# Shaping a nanobody against a RelE/ParE toxin

A lone tryptophan stands out in the site on this target, a type II toxin-antitoxin system RelE/ParE family toxin from Paraburkholderia. It belongs to a helical surface that adjoins a short strand.

Target sequence: MVQMKCKLLILEEAQEDTKDLRRYILKSFGAETWKQTSAQLANTFGNIRQFPQSGYVPAELSDFGGLNFREALSGQNRVIYEVRDGTIYIHVVTDTRRDLRTLLQKRLLRSR

Starting nanobody: QVQLQESGGGLVQPGGSLRLSCAASGRNFSGYAMSWFRQAPGKEREFVATASQLEGLTFYADSVQGRFTVSRDNAKNTVYLQMNSLKPEDTAVYYCAIGRTITTSLDYDYWGQGTQVTVSS

Predicted structure:
């Protein structure tokens, strides 16, 4: 039996989110904390590839309905993703404690 | 104009180690995934490992987990595969592949020409 995982595409904004997170953690908590955080993210992305439908609808988007975005928790961080045509798009990597309603709505709902 | 050049293959005894390199030119690939695949004679090309665009985010085939380590140096536009505890079943031509998606399928934008790894007594 051939097992196939979804393709994973880490969008440029999510790559920048992760660079910002790394910078913050290294400055505030040091290299060991970043090592732990990056390992948690890797595990989370692996789980998303294996079980892409296991994520939750982000609370900040529940009011808008009809959206195909999901979230997974990775330690203190939220990973916001979308599954489309066999590909998982990683849109946002952000701290769970930040109120990012405007950012998530702008980034995830901008079309046109 | 994009070129990928693998190196570091060779003949090694079981239990030995090799380090493969793949230097890319013609474009900056820091925003791309860099992956290793391998193909033994008469078999399909199969996924080995990925060094993703995110520091510390790597993926491995089950058959190599714990024995192989993938890494990259974005300043040198290069991906590496450290192969430890080599087994005869690791014998294959190893290819590097670069693309925007991380996948175990062959759907990658750029491929190298391969380097032979032979594990034999």
């Amino acid at each position: 039996m051939v097992q196939m995982k979804c393709k994973l595409l880490i969008l440029e904004e999510a790559q920048e989110d992760t660079k910002d997170l790394r910078r913050y953690i290294l400055k505030s908590f040091g290299a060991e904390t970043w090592k732990q955080t990056s390992a948690q993210l890797a595990n989370t992305f692996g789980n998303i590839r294996q079980f892409p439908q296991s994520g939750y609808v982000p609370a900040e988007l529940s009011d808008f309905g009809g959206l195909n975005f999901r979230e997974a928790l990775s330690g203190q961080n939220r990973v916001i993703y979308e599954v489309r045509d066999g590909t998982i798009y990683i849109h946002v990597v952000t701290d769970t404690r930040r109120d990012l309603r405007t950012l998530l709505q702008k980034r995830l709902l901008r079309s046109r | 104009q994009v070129q990928l050049q693998e190196s570091g293959g060779g003949l090694v005894q079981p239990g030995g180690s090799l380090r493969l390199s793949c230097a890319a030119s013609g474009r900056n690939f820091s925003g791309y995934a860099m992956s290793w695949f391998r193909q033994a004679p008469g078999k399909e090309r199969e996924f080995v490992a990925t060094a993703s665009q995110l520091e510390g985010l790597t993926f491995y085939a089950d058959s190599v987990q714990g024995r192989f380590t993938v890494s990259r140096d974005n300043a040198k536009n290069t991906v590496y595969l450290q192969m430890n505890s080599l087994k005869p079943e690791d014998t294959a031509v190893y290819y590097c592949a670069i693309g925007r998606t991380i996948t175990t399928s062959l759907d990658y934008d750029y491929w190298g020409q391969g380097t032979q790894v032979t594990v034999s007594s």

All structures here are computed, and each verdict on binding is a prediction drawn from them, not a measurement. Numbering runs sequentially along each chain, not by an antibody scheme.

Initially, the binder's CDR2 loop lies against the target's helices, while CDR3 follows the strand around target Leu8. Each design makes one substitution in the working design, the best so far.

## Leu54Trp

What does tryptophan do at CDR2 position 54?

Prediction: Leu54Trp is predicted to impair binding. Leucine touches target Ile10, Gln15 and Thr18. Tryptophan keeps the last two but trades Ile10 for Lys19 and Arg22, and binder Phe59 loses target Leu8. The ring may be too bulky to settle beside Ile10. Leucine stays.

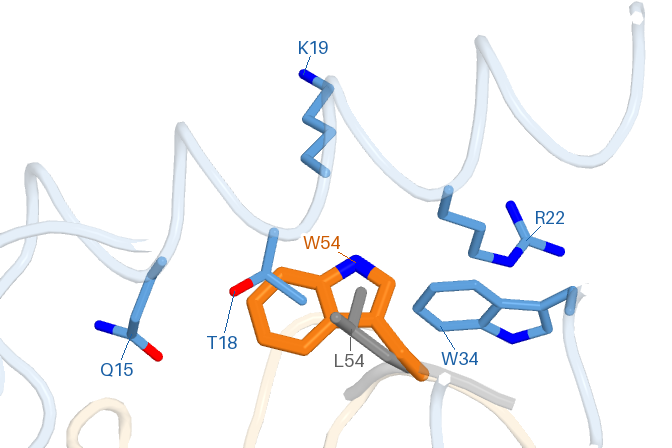
Leu54Trp near target Gln15, Thr18, Lys19, Arg22 and Trp34, with the old binder laid onto the new pose (old side chain gray, new orange, target residues blue). Here and below, any dashes link polar atoms that lie close in one sampled model; only those that persist from model to model count as bonds in the text.

## Ile102Ser

How does serine fare at CDR3 position 102?

Prediction: Ile102Ser is expected to be severely damaging. Isoleucine rests against target Leu8, and their backbones share a hydrogen bond. With serine, no reliable complex emerges, perhaps because a small polar side chain cannot cover this hydrophobic spot.

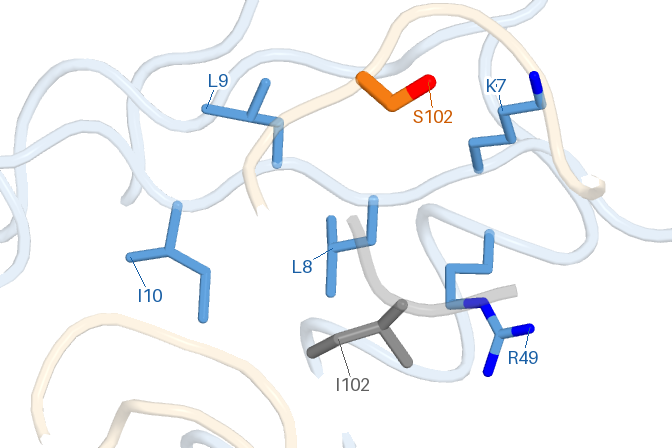
Ile102Ser laid onto the earlier pose, near target Leu8, Ile10 and Arg49.

## Leu54Ile

What if position 54 takes leucine's isomer?

Prediction: Leu54Ile is predicted to improve binding. Isoleucine keeps target Ile10 and Thr18 and gives up Gln15, while binder Leu57 gains target Leu41. Branching nearer the backbone may seat the loop more snugly against the hydrophobic surface. This becomes the working design.

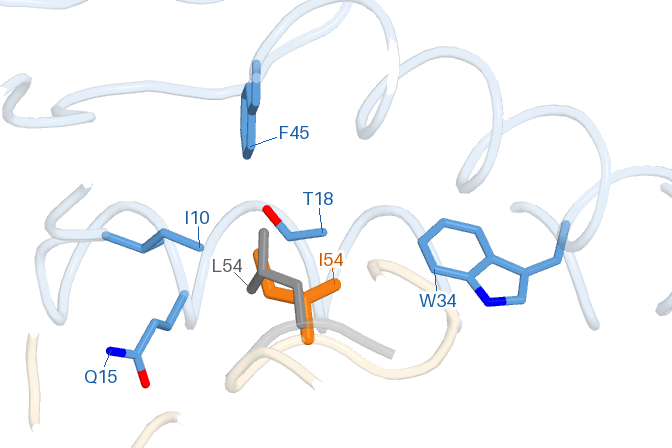
Leu54Ile among target Ile10, Gln15, Thr18, Trp34 and Phe45.

## Phe59Arg

What happens with arginine at CDR2 position 59?

Prediction: Phe59Arg is predicted to bind far worse. In the working design, the phenyl ring lies against target Leu8, Ala42 and Phe45. The variant has no dependable docked structure. A charge probably suits this nonpolar patch poorly, especially with target Arg49 nearby.

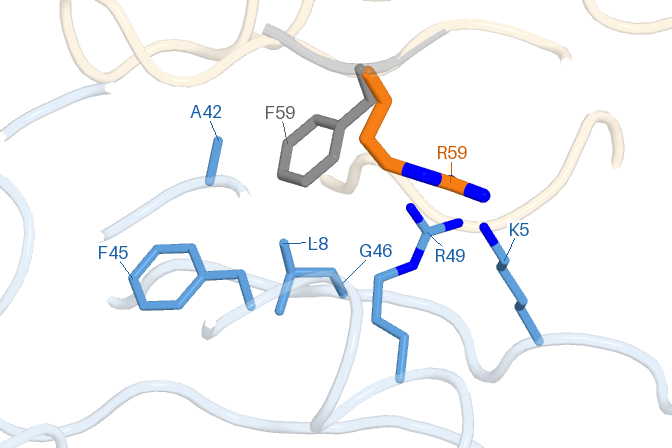
Phe59Arg laid onto the earlier pose, near target Leu8, Ala42, Phe45 and Arg49.

## Ile102Val

How does the slightly smaller valine do at position 102?

Prediction: Ile102Val is predicted to be damaging. Valine touches target Ile10 but loses both the side-chain contact and the backbone hydrogen bond with Leu8. Binder Phe59 also leaves Leu8, and binder Thr103 leaves target Lys7. Removing one carbon seems enough to shift the loop along the strand.

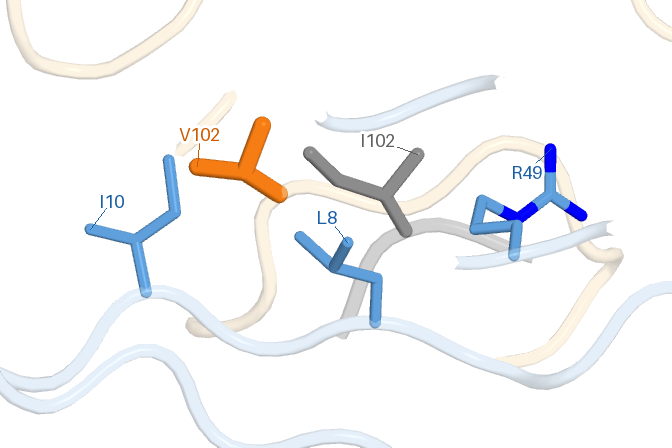
Ile102Val beside target Leu8, Ile10 and Arg49.

## Ile102Thr

And threonine in the same place?

Prediction: Ile102Thr is predicted to impair binding greatly. No trustworthy pose replaces isoleucine's arrangement against target Leu8. Threonine resembles valine in shape but carries a hydroxyl, so its poorer result suggests that polarity costs something beyond lost size.

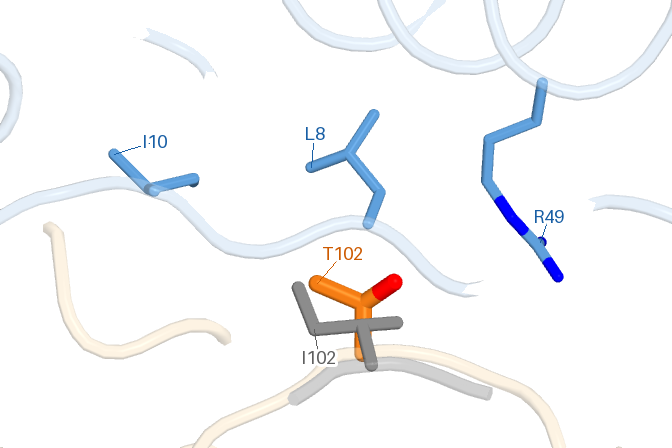
Ile102Thr with target Leu8, Ile10 and Arg49.

## Ile102Leu

What does leucine bring to position 102?

Prediction: Ile102Leu is expected to bind worse. Leucine preserves both interactions with target Leu8 and adds Ile10, but binder Phe59 loses Leu8. Hydrophobicity alone appears insufficient, and isoleucine's particular shape may fit best between its neighbors.

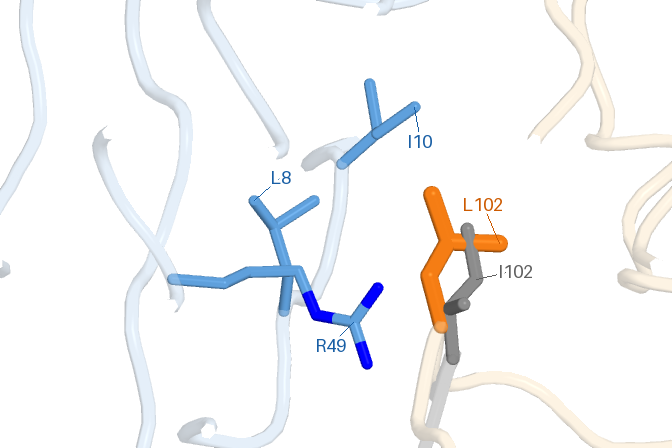
Ile102Leu next to target Leu8, Ile10 and Arg49.

## Ile102Glu

What follows from an acid at position 102?

Prediction: Ile102Glu is predicted to be highly damaging. Glutamate keeps both interactions with target Leu8 and forms a salt bridge with Arg49. CDR2 gains some contacts, but binder Glu55 loses its backbone hydrogen bond to target Trp34, and binder Phe59 loses Leu8. The salt bridge probably cannot repay placing a charge against hydrophobic residues. Ile102 stays.

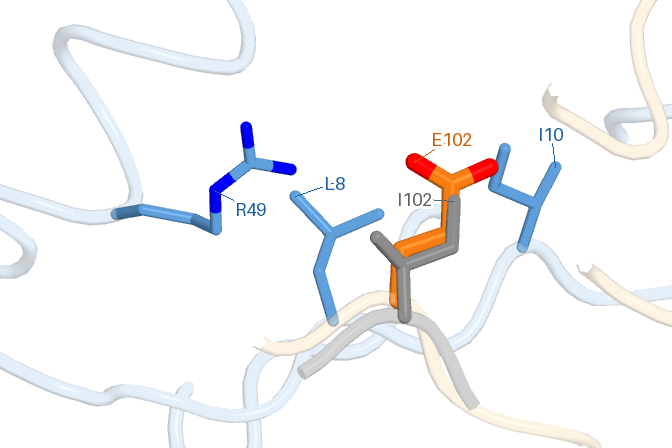
Ile102Glu alongside target Leu8, Ile10 and Arg49.

## Thr104Lys

How does lysine fare at CDR3 position 104?

Prediction: Thr104Lys is predicted to bind much worse. Threonine only grazes target Arg49, whereas lysine comes close to target Lys5, where like charges plausibly repel. Binder Thr101 and Ile102 gain target Lys7 and Ile10 respectively, but the links from binder Glu55 to target Trp34 and binder Phe59 to target Leu8 disappear.

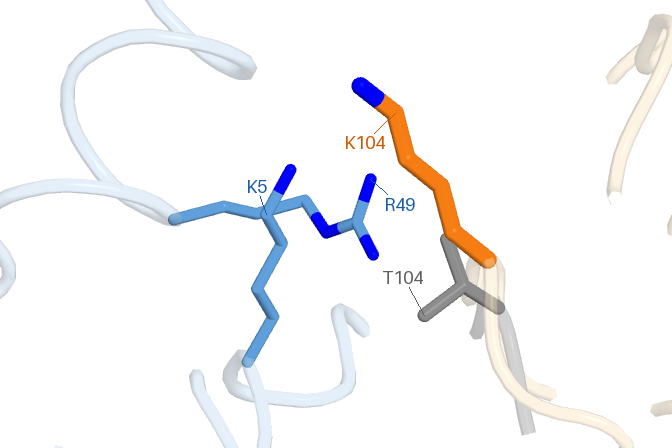
Thr104Lys with target Lys5 and Arg49.

## Leu57Lys

What does lysine do at CDR2 position 57?

Prediction: Leu57Lys is predicted to impair binding severely. Leucine covers target Leu41, Ala42 and Phe45, a nonpolar stretch of helix. The lysine variant finds no convincing pose, probably because that surface offers nothing to offset a buried charge.

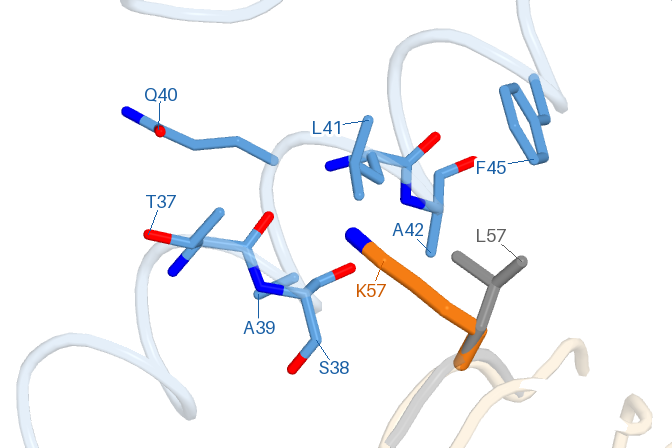
Leu57Lys laid onto the earlier pose, near target Ser38, Leu41, Ala42 and Phe45.

## Leu57Ile

What about isoleucine there?

Prediction: Leu57Ile is predicted to be advantageous. Isoleucine retains target Leu41, Ala42 and Phe45 and adds Ser38. It seems to follow the helix more fully while staying nonpolar. The working design now carries Leu54Ile/Leu57Ile.

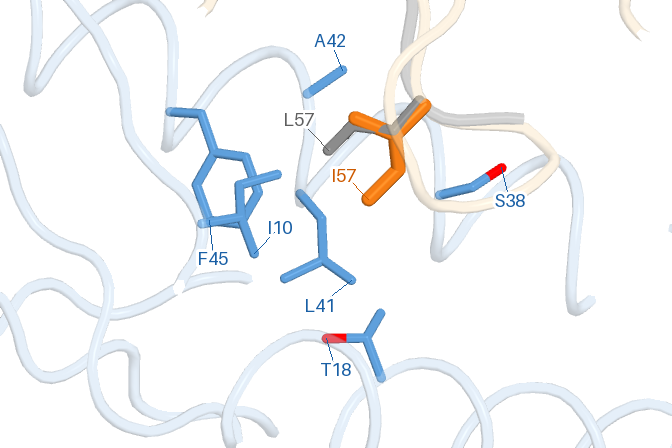
Leu57Ile among target Ser38, Leu41, Ala42 and Phe45.

## Tyr108Pro

What is the effect of proline at CDR3 position 108?

Prediction: Tyr108Pro is predicted to be tolerated, with little change. Neither residue makes lasting contact with the target, which may explain the indifference. Elsewhere, binder Ile54 trades target Ile10 for Trp34 and binder Ile102 gains Ile10. Binder Phe59 loses target Leu8, so that loss is not always costly. Tyrosine is retained.

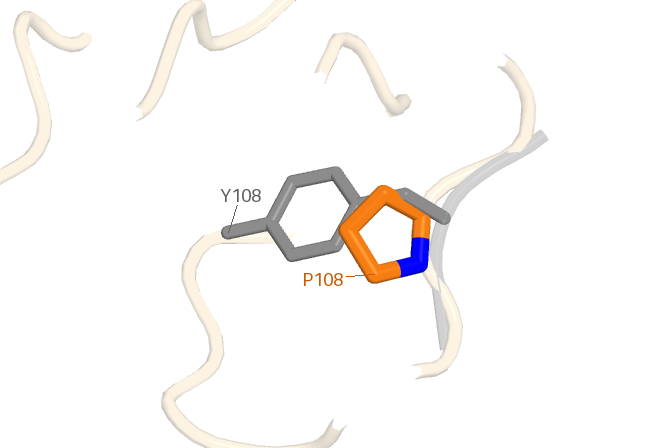
Tyr108Pro, with no target residue close enough to be drawn.

## Thr58Lys

How does lysine do at CDR2 position 58?

Prediction: Thr58Lys is expected to leave binding about the same. Both residues merely brush target Ala42. Unlike its neighbors at 57 and 59, this side chain probably points toward solvent, where a charge is easily accommodated. The substitution is not carried forward.

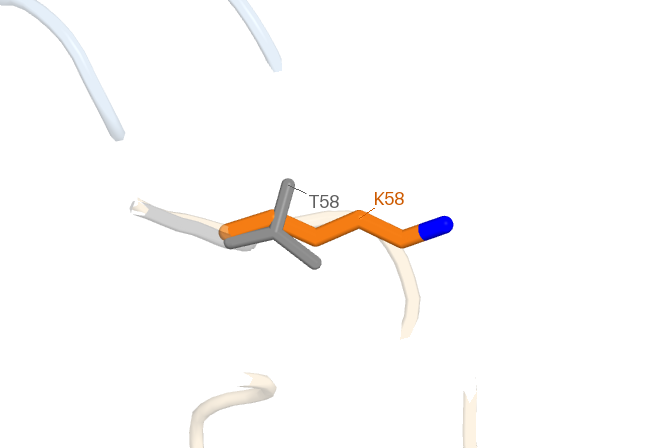
Thr58Lys, with no target residue near enough to show.

## Ile54Trp

What does tryptophan do at position 54 with Ile57 in place?

Prediction: Ile54Trp is predicted to bind far worse. Isoleucine sits against target Ile10 and Thr18, while the variant yields no reliable complex. Bulk is again a plausible cause, though the contacts do not explain why tryptophan finds a pose alongside binder Leu57 and none here.

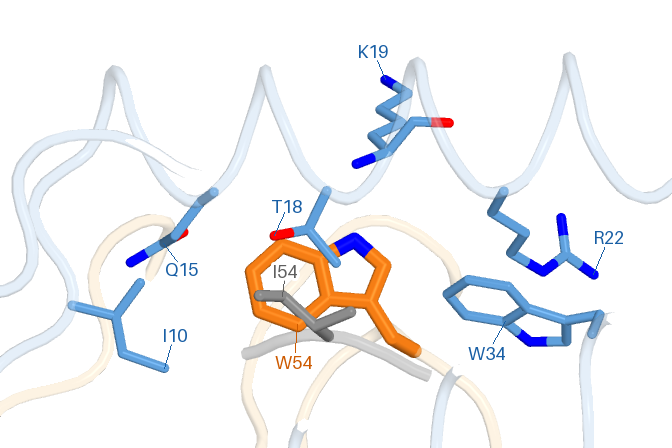
Ile54Trp near target Ile10, Gln15, Thr18, Arg22 and Trp34.

## Gly31Asn

What does asparagine contribute at CDR1 position 31?

Prediction: Gly31Asn is predicted to be neutral. Glycine just skims target Gln15. Asparagine hydrogen-bonds to target Glu12, and binder Arg100 gains a salt bridge with that same residue. These polar pairings may do little more than replace interactions with water. Glycine stays.

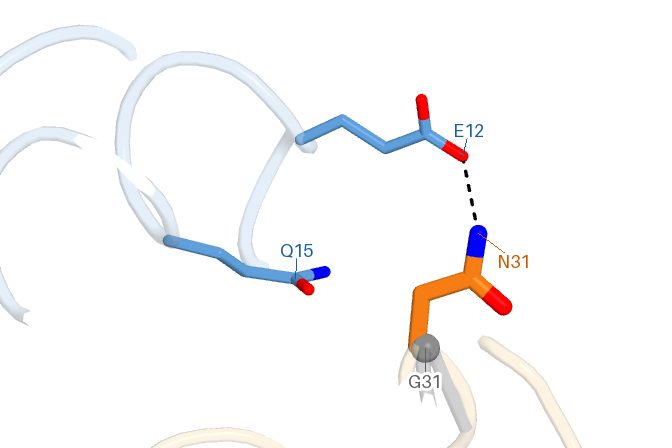
Gly31Asn with target Glu12 and Gln15.

## Thr101Ala

What comes of alanine at CDR3 position 101?

Prediction: Thr101Ala is predicted to be tolerated, without clear gain. Threonine touches target Leu9, and alanine touches Lys7 instead. One modest contact appears to stand in for another, suggesting that the hydroxyl matters little. The working design keeps threonine.

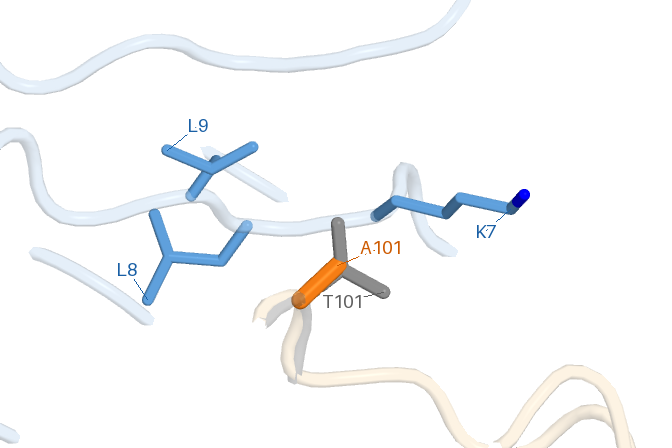
Thr101Ala beside target Lys7, Leu8 and Leu9.

## Gly56Arg

How does arginine fare at CDR2 position 56?

Prediction: Gly56Arg is predicted to impair binding. Glycine's backbone hydrogen-bonds to target Ser38. Arginine loses that bond and lies against Lys35, another positive residue. Glycine's small size and flexibility probably let the loop approach the helix closely, and it is kept.

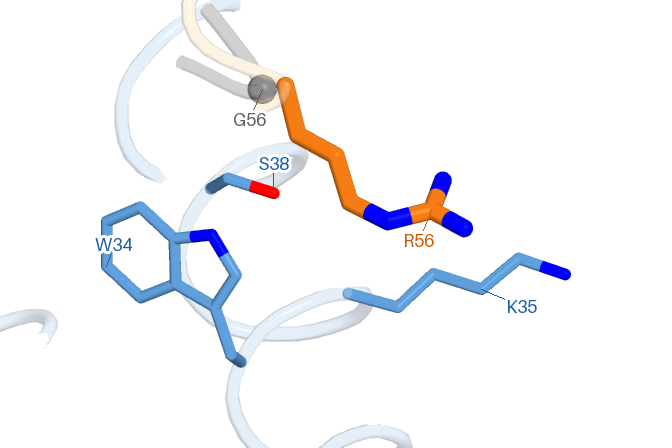
Gly56Arg near target Trp34, Lys35 and Ser38.

## Thr58Ala

What if position 58 shrinks to alanine?

Prediction: Thr58Ala is expected to bind about as well. Alanine, like threonine, makes only glancing contact with target Ala42, and binder Ile54 gains target Phe45. Together with the lysine result, this suggests that little depends on the side chain here. Threonine remains.

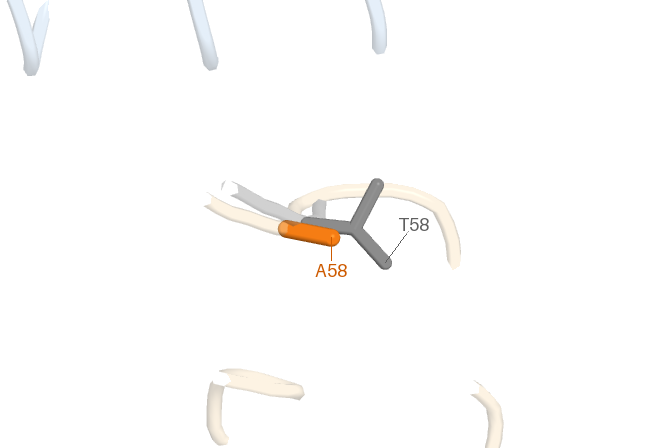
Thr58Ala, with no target residue within drawing distance.

## Asp107Gly

What does glycine do at CDR3 position 107?

Prediction: Asp107Gly is predicted to be damaging. Aspartate lies against target Lys7 and forms a salt bridge with it. Glycine makes no persistent contact, and binder Phe59 loses target Leu8. The charge pair likely helps secure CDR3, though added loop flexibility could also contribute. Aspartate stays.

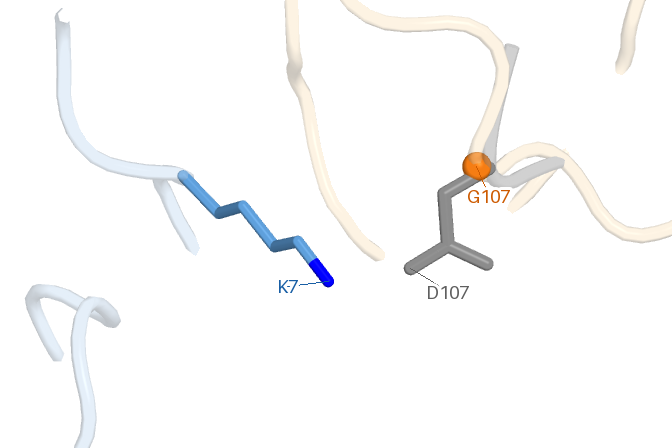
Asp107Gly with target Lys7.

## The resulting design

The best design overall is Leu54Ile/Leu57Ile. It is predicted to bind far better than the starting nanobody, and its interface is modelled with confidence.

Final sequence: QVQLQESGGGLVQPGGSLRLSCAASGRNFSGYAMSWFRQAPGKEREFVATASQIEGITFYADSVQGRFTVSRDNAKNTVYLQMNSLKPEDTAVYYCAIGRTITTSLDYDYWGQGTQVTVSS

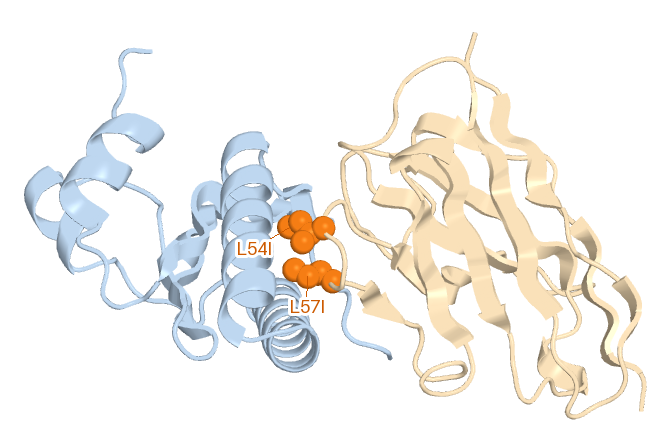
The whole final complex, with the target pale blue, the binder pale orange and the side chains that differ from the start as orange spheres.

## What this target wants from a binder

The predictions favor a closely fitted hydrophobic core. In CDR2, that means isoleucine at 54 against target Ile10 and Thr18, isoleucine at 57 along target Ser38, Leu41, Ala42 and Phe45, and phenylalanine at 59 over target Leu8, Ala42 and Phe45. In CDR3, isoleucine at 102 meets target Leu8 through both side chain and backbone, and outperforms every replacement tried.

Around this core, they favor glycine at 56 by target Ser38 and aspartate at 107 opposite target Lys7. Binder Glu55 also pairs with target Arg22 and Trp34 in the model, though no substitution tests it. Binder positions 31, 58, 101 and 108 accept the changes tried without clear benefit.

The predictions argue against tryptophan at 54, smaller or polar residues at 102, and positive charges at 56, 57, 59 and 104. They reward nonpolar side chains of the right shape more than added hydrogen bonds or salt bridges.